Mutating a minibinder against a PHD-type domain

The target is a PHD-type domain-containing protein from Spiruromorpha.

Target sequence, possibly one domain of the protein: MLSCSNCNNVVHPDCAGLPEHVVKVAVNYRWNCIECKKCTICEKPDNEDAMMFCDRCDRGYHTFCVGLSSPPNGNWICSSFCADHSVIAMDNTCSA

Starting minibinder sequence: SMVFMRLLRFAHGIPGISSLDMRRLLFMVLRFRKKVRRARSSREQKELMRKLLRMMRRVLENYSSRTIRELERIIRAFINN

Predicted starting complex, target first:
């Protein structure tokens, strides 16, 4: 169960579409539920068709706020908190 | 009945949906549920649902035609009812 830092509602991860590996990260910062989600860059919740979510921490970002014209195919990991932009090979490397 | 409950069930049931696409669909559905609850008229509610359909179709453009047709069925049943 996760608690939203803005509205204090308790959310079951399955209902929010959160995989377990994301939940493990989300409990370590001031996580917001889908109802309270905003872009981490501009802090606005609008332009819902451009909103995407980091596959590691679940922070929201507009595509245009991170310099993308459309959401990437598959999973995406944010540069602000979860990935170094220059380390793409590490994100794609299968670890044993 | 409850169109948004049907849309949430629909999103969770899409075969092979990516985590990114799932969370985008859930965000859209729940944001629009809030907008529809605040709408002042049936006409405004229907316009919001038409917009939601367009946005969700765009997320699902590379998914099967069956998936897209099911989405359309759910939303158009609300609009035409």
């Amino acid at each position: 169960m996760l608690s939203c830092s803005n509205c204090n509602n308790v959310v079951h991860p399955d209902c929010a579409g959160l995989p377990e590996h994301v939940v493990k990260v989300a409990v370590n910062y001031r996580w917001n539920c889908i109802e309270c989600k905003k872009c981490t860059i501009c802090e606005k919740p609008d332009n819902e068709d451009a909103m995407m979510f980091c596959d590691r921490c679940d922070r929201g970002y507009h595509t245009f706020c991170v310099g993308l014209s459309s959401p990437p195919n598959g999973n995406w990991i944010c540069s602000s908190f979860c990935a170094d932009h220059s380390v793409i090979a590490m994100d794609n490397t299968c670890s044993a | 009945s409850m169109v948004f409950m049907r849309l949430l069930r629909f999103a969770h049931g899409i075969p092979g949906i990516s985590s990114l696409d799932m969370r985008r669909l859930l965000f859209m559905v729940l944001r629009f549920r809030k907008k529809v609850r605040r709408a002042r008229s049936s006409r405004e509610q229907k316009e919001l649902m038409r917009k939601l359909l367009r946005m969700m179709r765009r997320v699902l453009e590379n998914y099967s035609s069956r998936t897209i047709r099911e989405l359309e069925r759910i939303i158009r049943a609300f609009i035409n009812n």

Every structure and every verdict on binding here is computed, not measured.

Round 1 applies R23F+M28E+R31L+K35E to the starting design, all in the binder's second helix. Arg23 forms salt bridges with the target's Asp55 and Asp58, Arg31 and Lys35 both pair with target Glu48, and Met28 lies against Glu48 and Asp49. The variant ranks far worse, and the model cannot place it reliably. Removing three positive charges and adding two negative ones probably suits this acidic surface poorly, though no single mutation can be blamed.

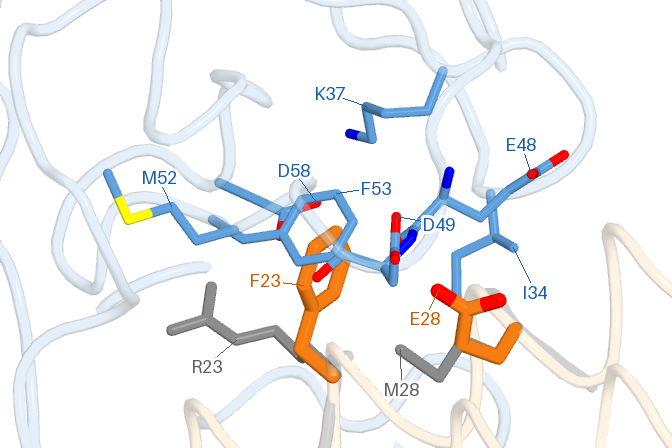
R23F and M28E laid onto the earlier pose, with old side chains gray, new ones orange and target residues, including Glu48, Asp49 and Asp58, blue. Dashes in these pictures mark polar contacts in a single prediction; the text follows the consensus of the predictions, so the two can differ.

Round 2 tries S18E+R24K+L26N+R33Q. Binder Ser18, in a loop, has no lasting contact. Arg24 hydrogen-bonds to the target backbone at Asp49 and Met51, Leu26 touches target Ala16, and Arg33 pairs with target Glu35. By the model, this design is much less likely to bind, and its position is uncertain. Lysine keeps the charge at 24 but lacks arginine's broad hydrogen-bonding group, one plausible cost among several.

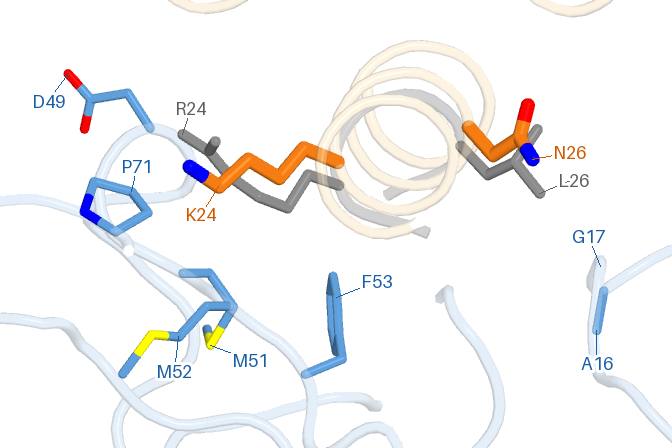
R24K and L26N near target Ala16, Asp49, Met51 and Phe53.

Round 3 is R23N+F27M+R33H+M55R. The two arginines supply salt bridges, Phe27 sits among the target's Ile34, Lys37, Glu48, Met51 and Phe53, and Met55, in the binder's third helix, leans on target Glu48 and Asp49. The combination comes out far behind in the prediction. There is no trustworthy complex to inspect, but giving up a central aromatic ring and two charged partners at once is likely too much.

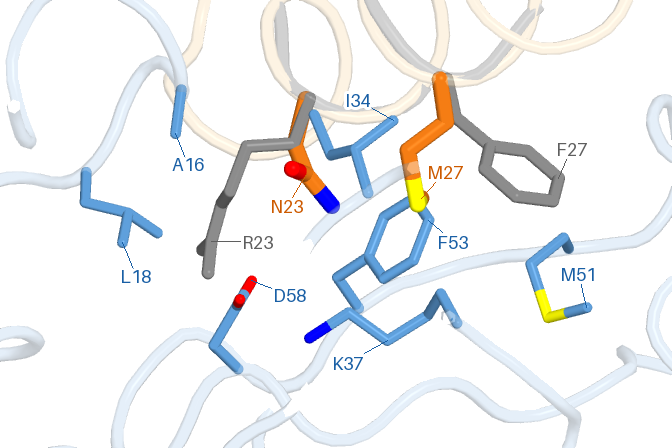
F27M and R23N laid onto the earlier pose, by target Ile34, Met51, Phe53 and Asp58.

Round 4 makes one mutation, M28I, where the binder's methionine rests against target Glu48 and Asp49. It underperforms in silico. Isoleucine keeps both neighbors and a few contacts appear elsewhere, but binder Arg24, Leu26 and Arg31 lose touch with target Phe53, Ala16 and Pro45, respectively. A stiffer, branched side chain may shift how the helix sits.

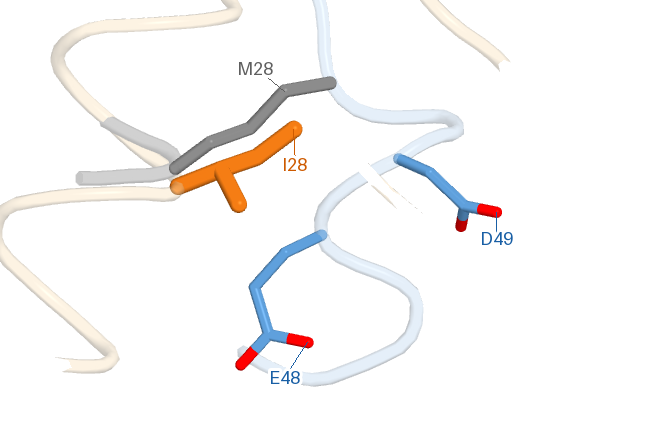
M28I beside target Glu48 and Asp49.

Round 5 tests L30Q+R31K. Binder Leu30 covers target Ile34, while Arg31 lies along target Pro45 and pairs with Glu48. The variant ranks worse. Gln30 still reaches Ile34, and Lys31 finds the backbone of target Glu35, but the salt bridge from 31 to Glu48 is gone, as is the one from binder Arg33 to Glu35. Keeping a positive charge does not preserve the pairing here, and polar glutamine may be a poorer cover for isoleucine.

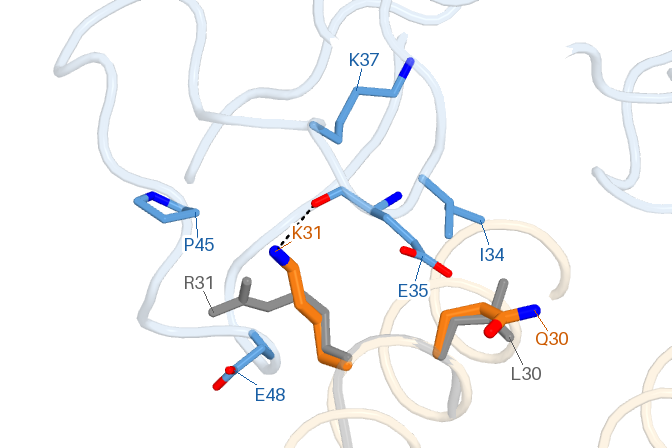
R31K and L30Q with target Ile34, Glu35, Pro45 and Glu48.

Round 6 introduces S19D+R58E. Binder Ser19, early in the second helix, only grazes target Gly17, Pro19 and Asp55, and Arg58, in the third, just brushes target Asp49. The pair underperforms badly in silico and yields no dependable binding mode. Each mutation puts an acid near a target aspartate, so repulsion could contribute.

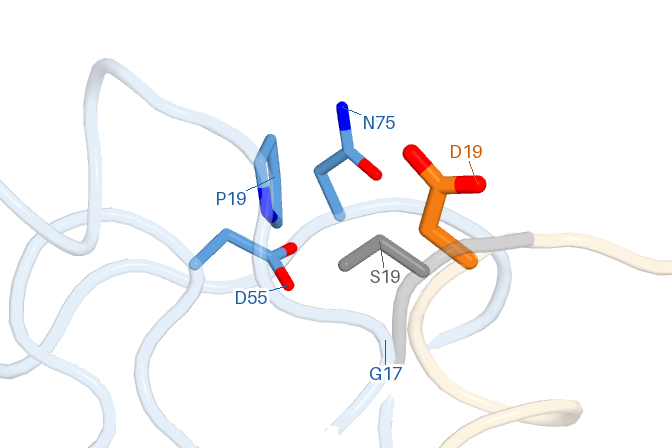
S19D near target Gly17, Pro19, Asp55 and Asn75.

Round 7 is F27W+M28Q, changing the binder's ring between target Ile34, Met51 and Phe53 and its methionine beside Glu48 and Asp49. This design comes out behind in the prediction. Trp27 keeps the ring's neighbors and adds target Pro45, but Gln28 makes only glancing contact, and binder Arg24 and Leu26 lose target Phe53 and Ala16. The larger ring may crowd the site, or the loss of methionine may be enough, as it is in round 4.

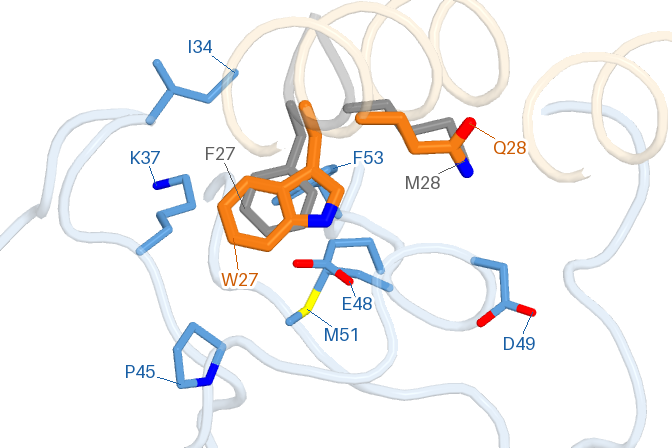
F27W and M28Q among target Ile34, Pro45, Glu48, Asp49 and Phe53.

Round 8 combines S19P+R23S. The binder's Ser19 makes faint contacts, whereas Arg23 lies on target Leu18 and Phe53, hydrogen-bonds to the Cys54 backbone and bridges to Asp55 and Asp58. The result is far less likely to bind, by the model, which settles on no clear placement. Serine is too short for arginine's jobs, and proline removes a backbone hydrogen-bond donor, so either could be responsible.

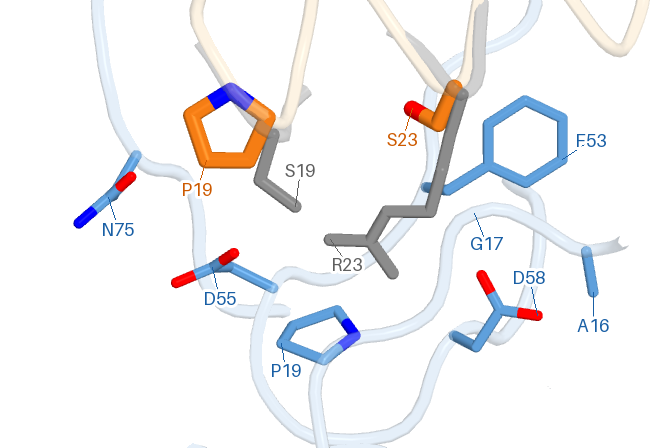
R23S and S19P near target Pro19, Phe53, Asp55 and Asp58.

Round 9 tries L26V+R58N, replacing the binder's leucine against target Ala16 and its arginine at the fringe of target Asp49. The design ranks worse. Neither new residue holds a contact, and binder Arg31 slips off target Pro45, although Ser19 gains a hydrogen bond to target Asn75. Valine is probably too short to reach Ala16, and it is also less suited to a helix.

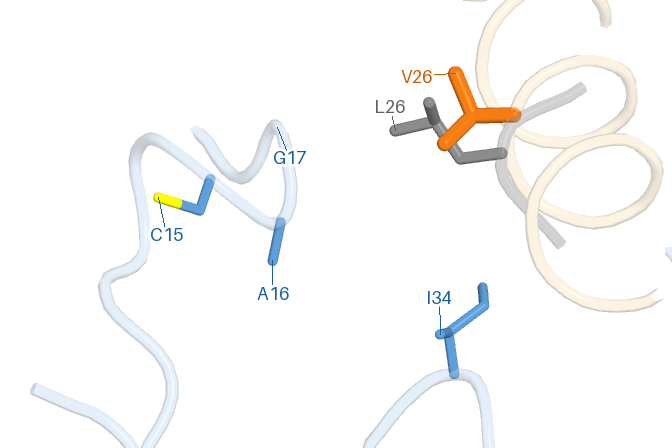
L26V near target Cys15, Ala16, Gly17 and Ile34.

Round 10 is S19A+R58Y, at two binder positions that only skim the target, Ser19 by Gly17 and Pro19, and Arg58 by Asp49. It falls far behind in the prediction, with no reliable docked structure. Such light contacts do not explain so large a drop.

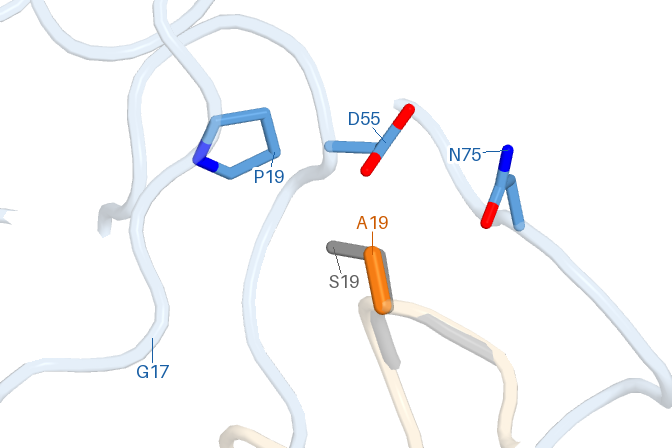
S19A laid onto the earlier pose, near target Gly17, Pro19 and Asp55.

Round 11 applies L26I+L30Y to the binder leucines that touch target Ala16 and Ile34, respectively. The variant ranks about level with the running best and is not kept. Ile26 leaves Ala16 and only skims Ile34, while Tyr30 spreads over both Ile34 and Glu35. A loss at one position may offset a gain at the other.

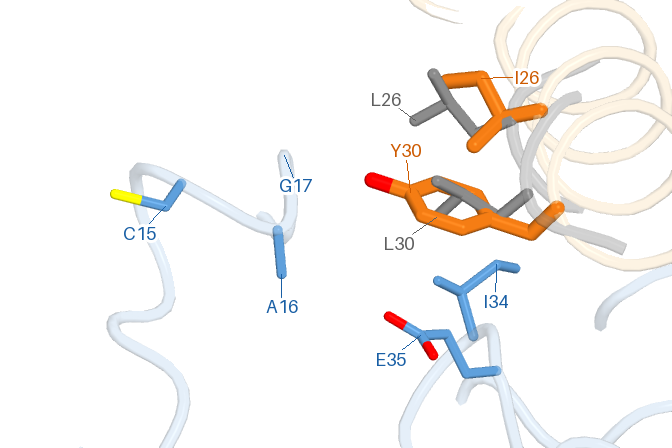
L26I and L30Y beside target Ala16, Ile34 and Glu35.

Round 12 tests R24I+M28N. Binder Arg24 hydrogen-bonds to the backbone of target Asp49 and Met51 and lies against Phe53 and Pro71, with Met28 close by on Glu48 and Asp49. In silico, the variant underperforms by a wide margin and cannot be positioned with confidence. An isoleucine side chain offers no hydrogen bonds, and asparagine is shorter and more polar than methionine, so both probably loosen this patch.

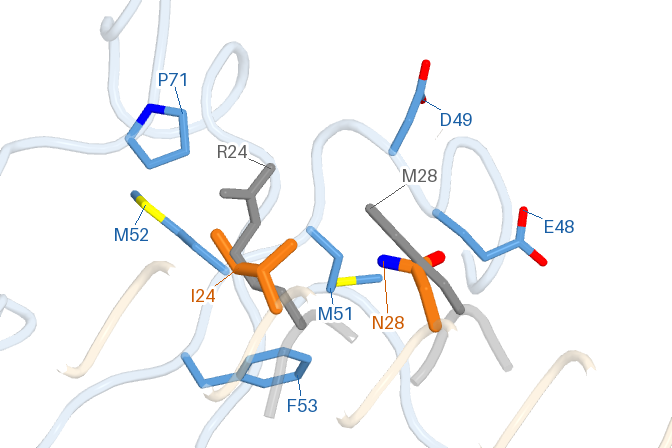
R24I and M28N with target Glu48, Asp49, Met51, Phe53 and Pro71.

Round 13 is K35E+M55P. Binder Lys35 pairs with target Glu48, and Met55 contacts Glu48 and Asp49. The model finds this design far less likely to bind and offers no credible complex. Glutamate would face a like charge, and proline may disrupt the binder's third helix.

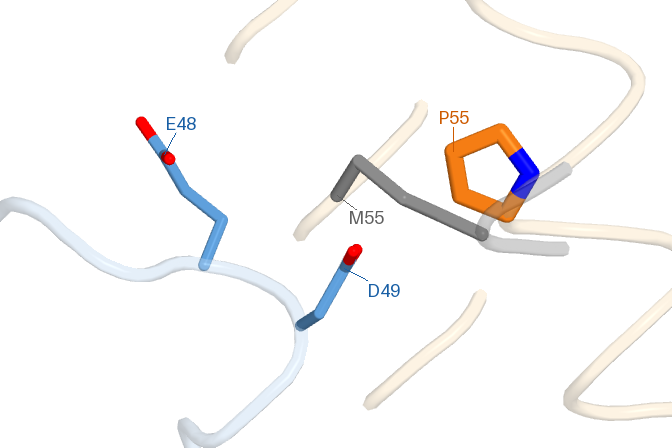
M55P beside target Glu48 and Asp49.

Round 14 makes H12R alone, in the binder's first helix, where histidine just reaches target Asp14 and Cys15. The ranking is essentially unchanged, so the starting design remains the running best. Arg12 lies against Cys15 and hydrogen-bonds to its backbone, but this added contact seems to count for little by itself.

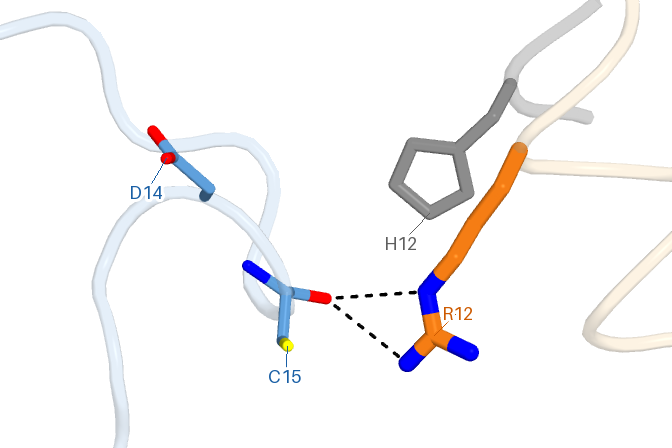
H12R next to target Asp14 and Cys15.

Round 15 tries H12R+F27Y, pairing the same mutation near target Cys15 with one at the binder ring surrounded by target Ile34, Lys37, Glu48, Met51 and Phe53. The design outperforms the running best in silico, and both mutations are carried forward. Arg12 behaves as before. Tyr27 keeps all the ring's neighbors and adds a hydrogen bond to the backbone of target Pro45, presumably through its hydroxyl. Since H12R alone is neutral, the tyrosine is the likely source of the gain, although it may need Arg12 alongside.

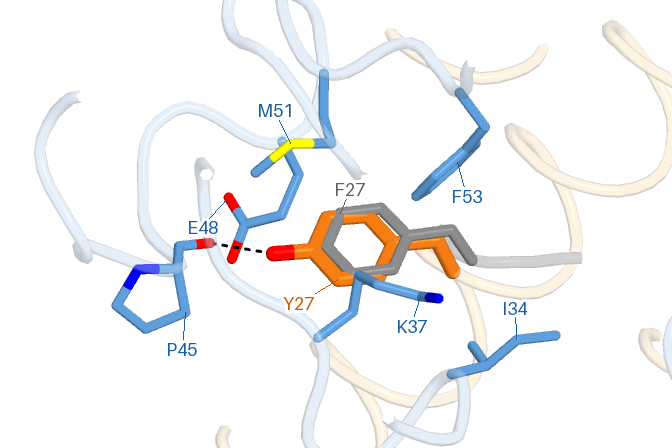
F27Y among target Ile34, Lys37, Pro45, Glu48, Met51 and Phe53.

Round 16 adds L20N to the new running best, near the start of the binder's second helix, where leucine lies on target Met52 and Phe53. The variant comes out ahead in the prediction and becomes the running best. Asn20 leaves those two residues and touches target Asp55 instead. A small polar side chain may suit this edge of the site, but the contacts alone do not explain why giving up hydrophobic packing helps.

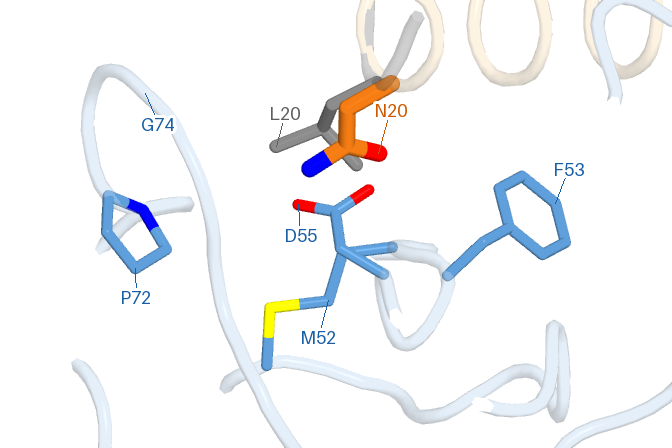
L20N near target Met52, Phe53, Asp55 and Gly74.

Round 17 tests S19A+R31E. In the running best, binder Ser19 hydrogen-bonds to the backbone of target Gly17 and touches Pro19, and Arg31 forms salt bridges with target Asp46 and Glu48. The variant ranks far worse and is dropped. Ala19 still touches Pro19 but loses the hydrogen bond, and Glu31 sits close to the like charge of Glu48. A new salt bridge from binder Arg58 to target Asp49 does not compensate. Repulsion is a likely cause, but S19A also features in the large drop of round 10 and may share the blame.

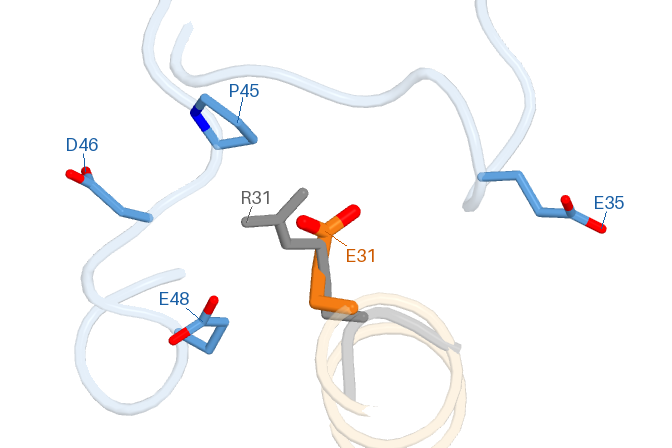
R31E facing target Glu35, Pro45, Asp46 and Glu48.

Round 18 is A11V+S18M+L30Y+R58M. Binder Ala11, Ser18 and Arg58 have no persistent contact in the running best, while Leu30 lies on target Ile34 and Glu35. The design is more likely to bind, by the model, and all four mutations are kept. Tyr30 covers the same two residues, Met18 brushes target Asn75, and Val11 and Met58 hold no contact. Binder Arg24 regains its hydrogen bonds to the backbone of target Asp49 and Met51, while Lys34 loses one to target Glu35. The helix may be better seated, but no single mutation can be credited.

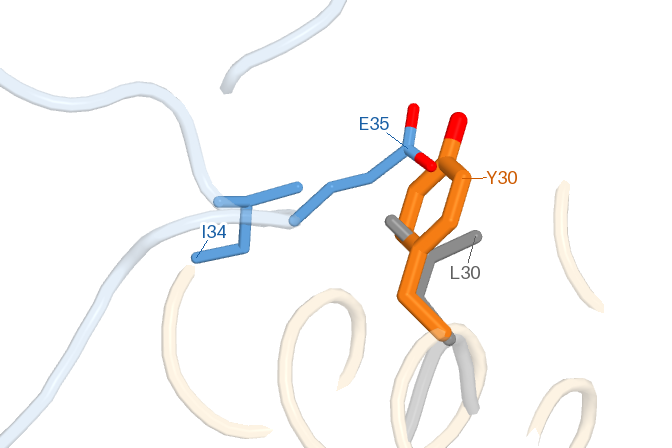
L30Y against target Ile34 and Glu35.

The round 18 design is the best overall. It carries A11V+H12R+S18M+L20N+F27Y+L30Y+R58M, ranks far better than the start and has a confidently predicted interface.

Final sequence: SMVFMRLLRFVRGIPGIMSNDMRRLLYMVYRFRKKVRRARSSREQKELMRKLLRMMRMVLENYSSRTIRELERIIRAFINN

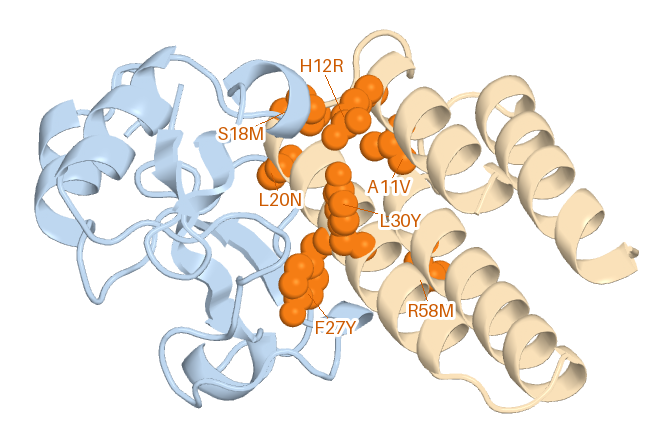
The whole final complex, with the target pale blue, the binder pale orange and the side chains that differ from the start as orange spheres.

For this target, the predictions favor a helix with an aromatic center flanked by positive charges. At binder position 27 they prefer tyrosine, whose ring fits among target Ile34, Met51 and Phe53 while it hydrogen-bonds to the Pro45 backbone. Around it, binder Arg23 pairs with target Asp55 and Asp58, Arg31 with Asp46 and Glu48, Lys35 with Glu48, and Arg33 with Glu35, while Arg24 grips the backbone at Asp49 and Met51. Every variant replacing one of these five does worse, even with lysine for arginine, though always alongside other mutations.

At the edges, the predictions favor methionine at binder positions 28 and 55 against target Glu48, leucine at 26 for Ala16, and tyrosine or leucine at 30 over Ile34. They also favor small polar residues early in the helix: in the final model, binder Ser19 and Asn20 hydrogen-bond to the backbone of target Gly17 and Gly74. Binder Arg12 adds a bond to the target's Cys15 backbone, with no clear benefit alone.

The predictions weigh against acids facing the target's acidic residues, shorter replacements for the interface arginines, isoleucine at 28 and, less certainly, proline within the binder's helices or any change to its Ser19. Whether any of these designs really binds remains unknown.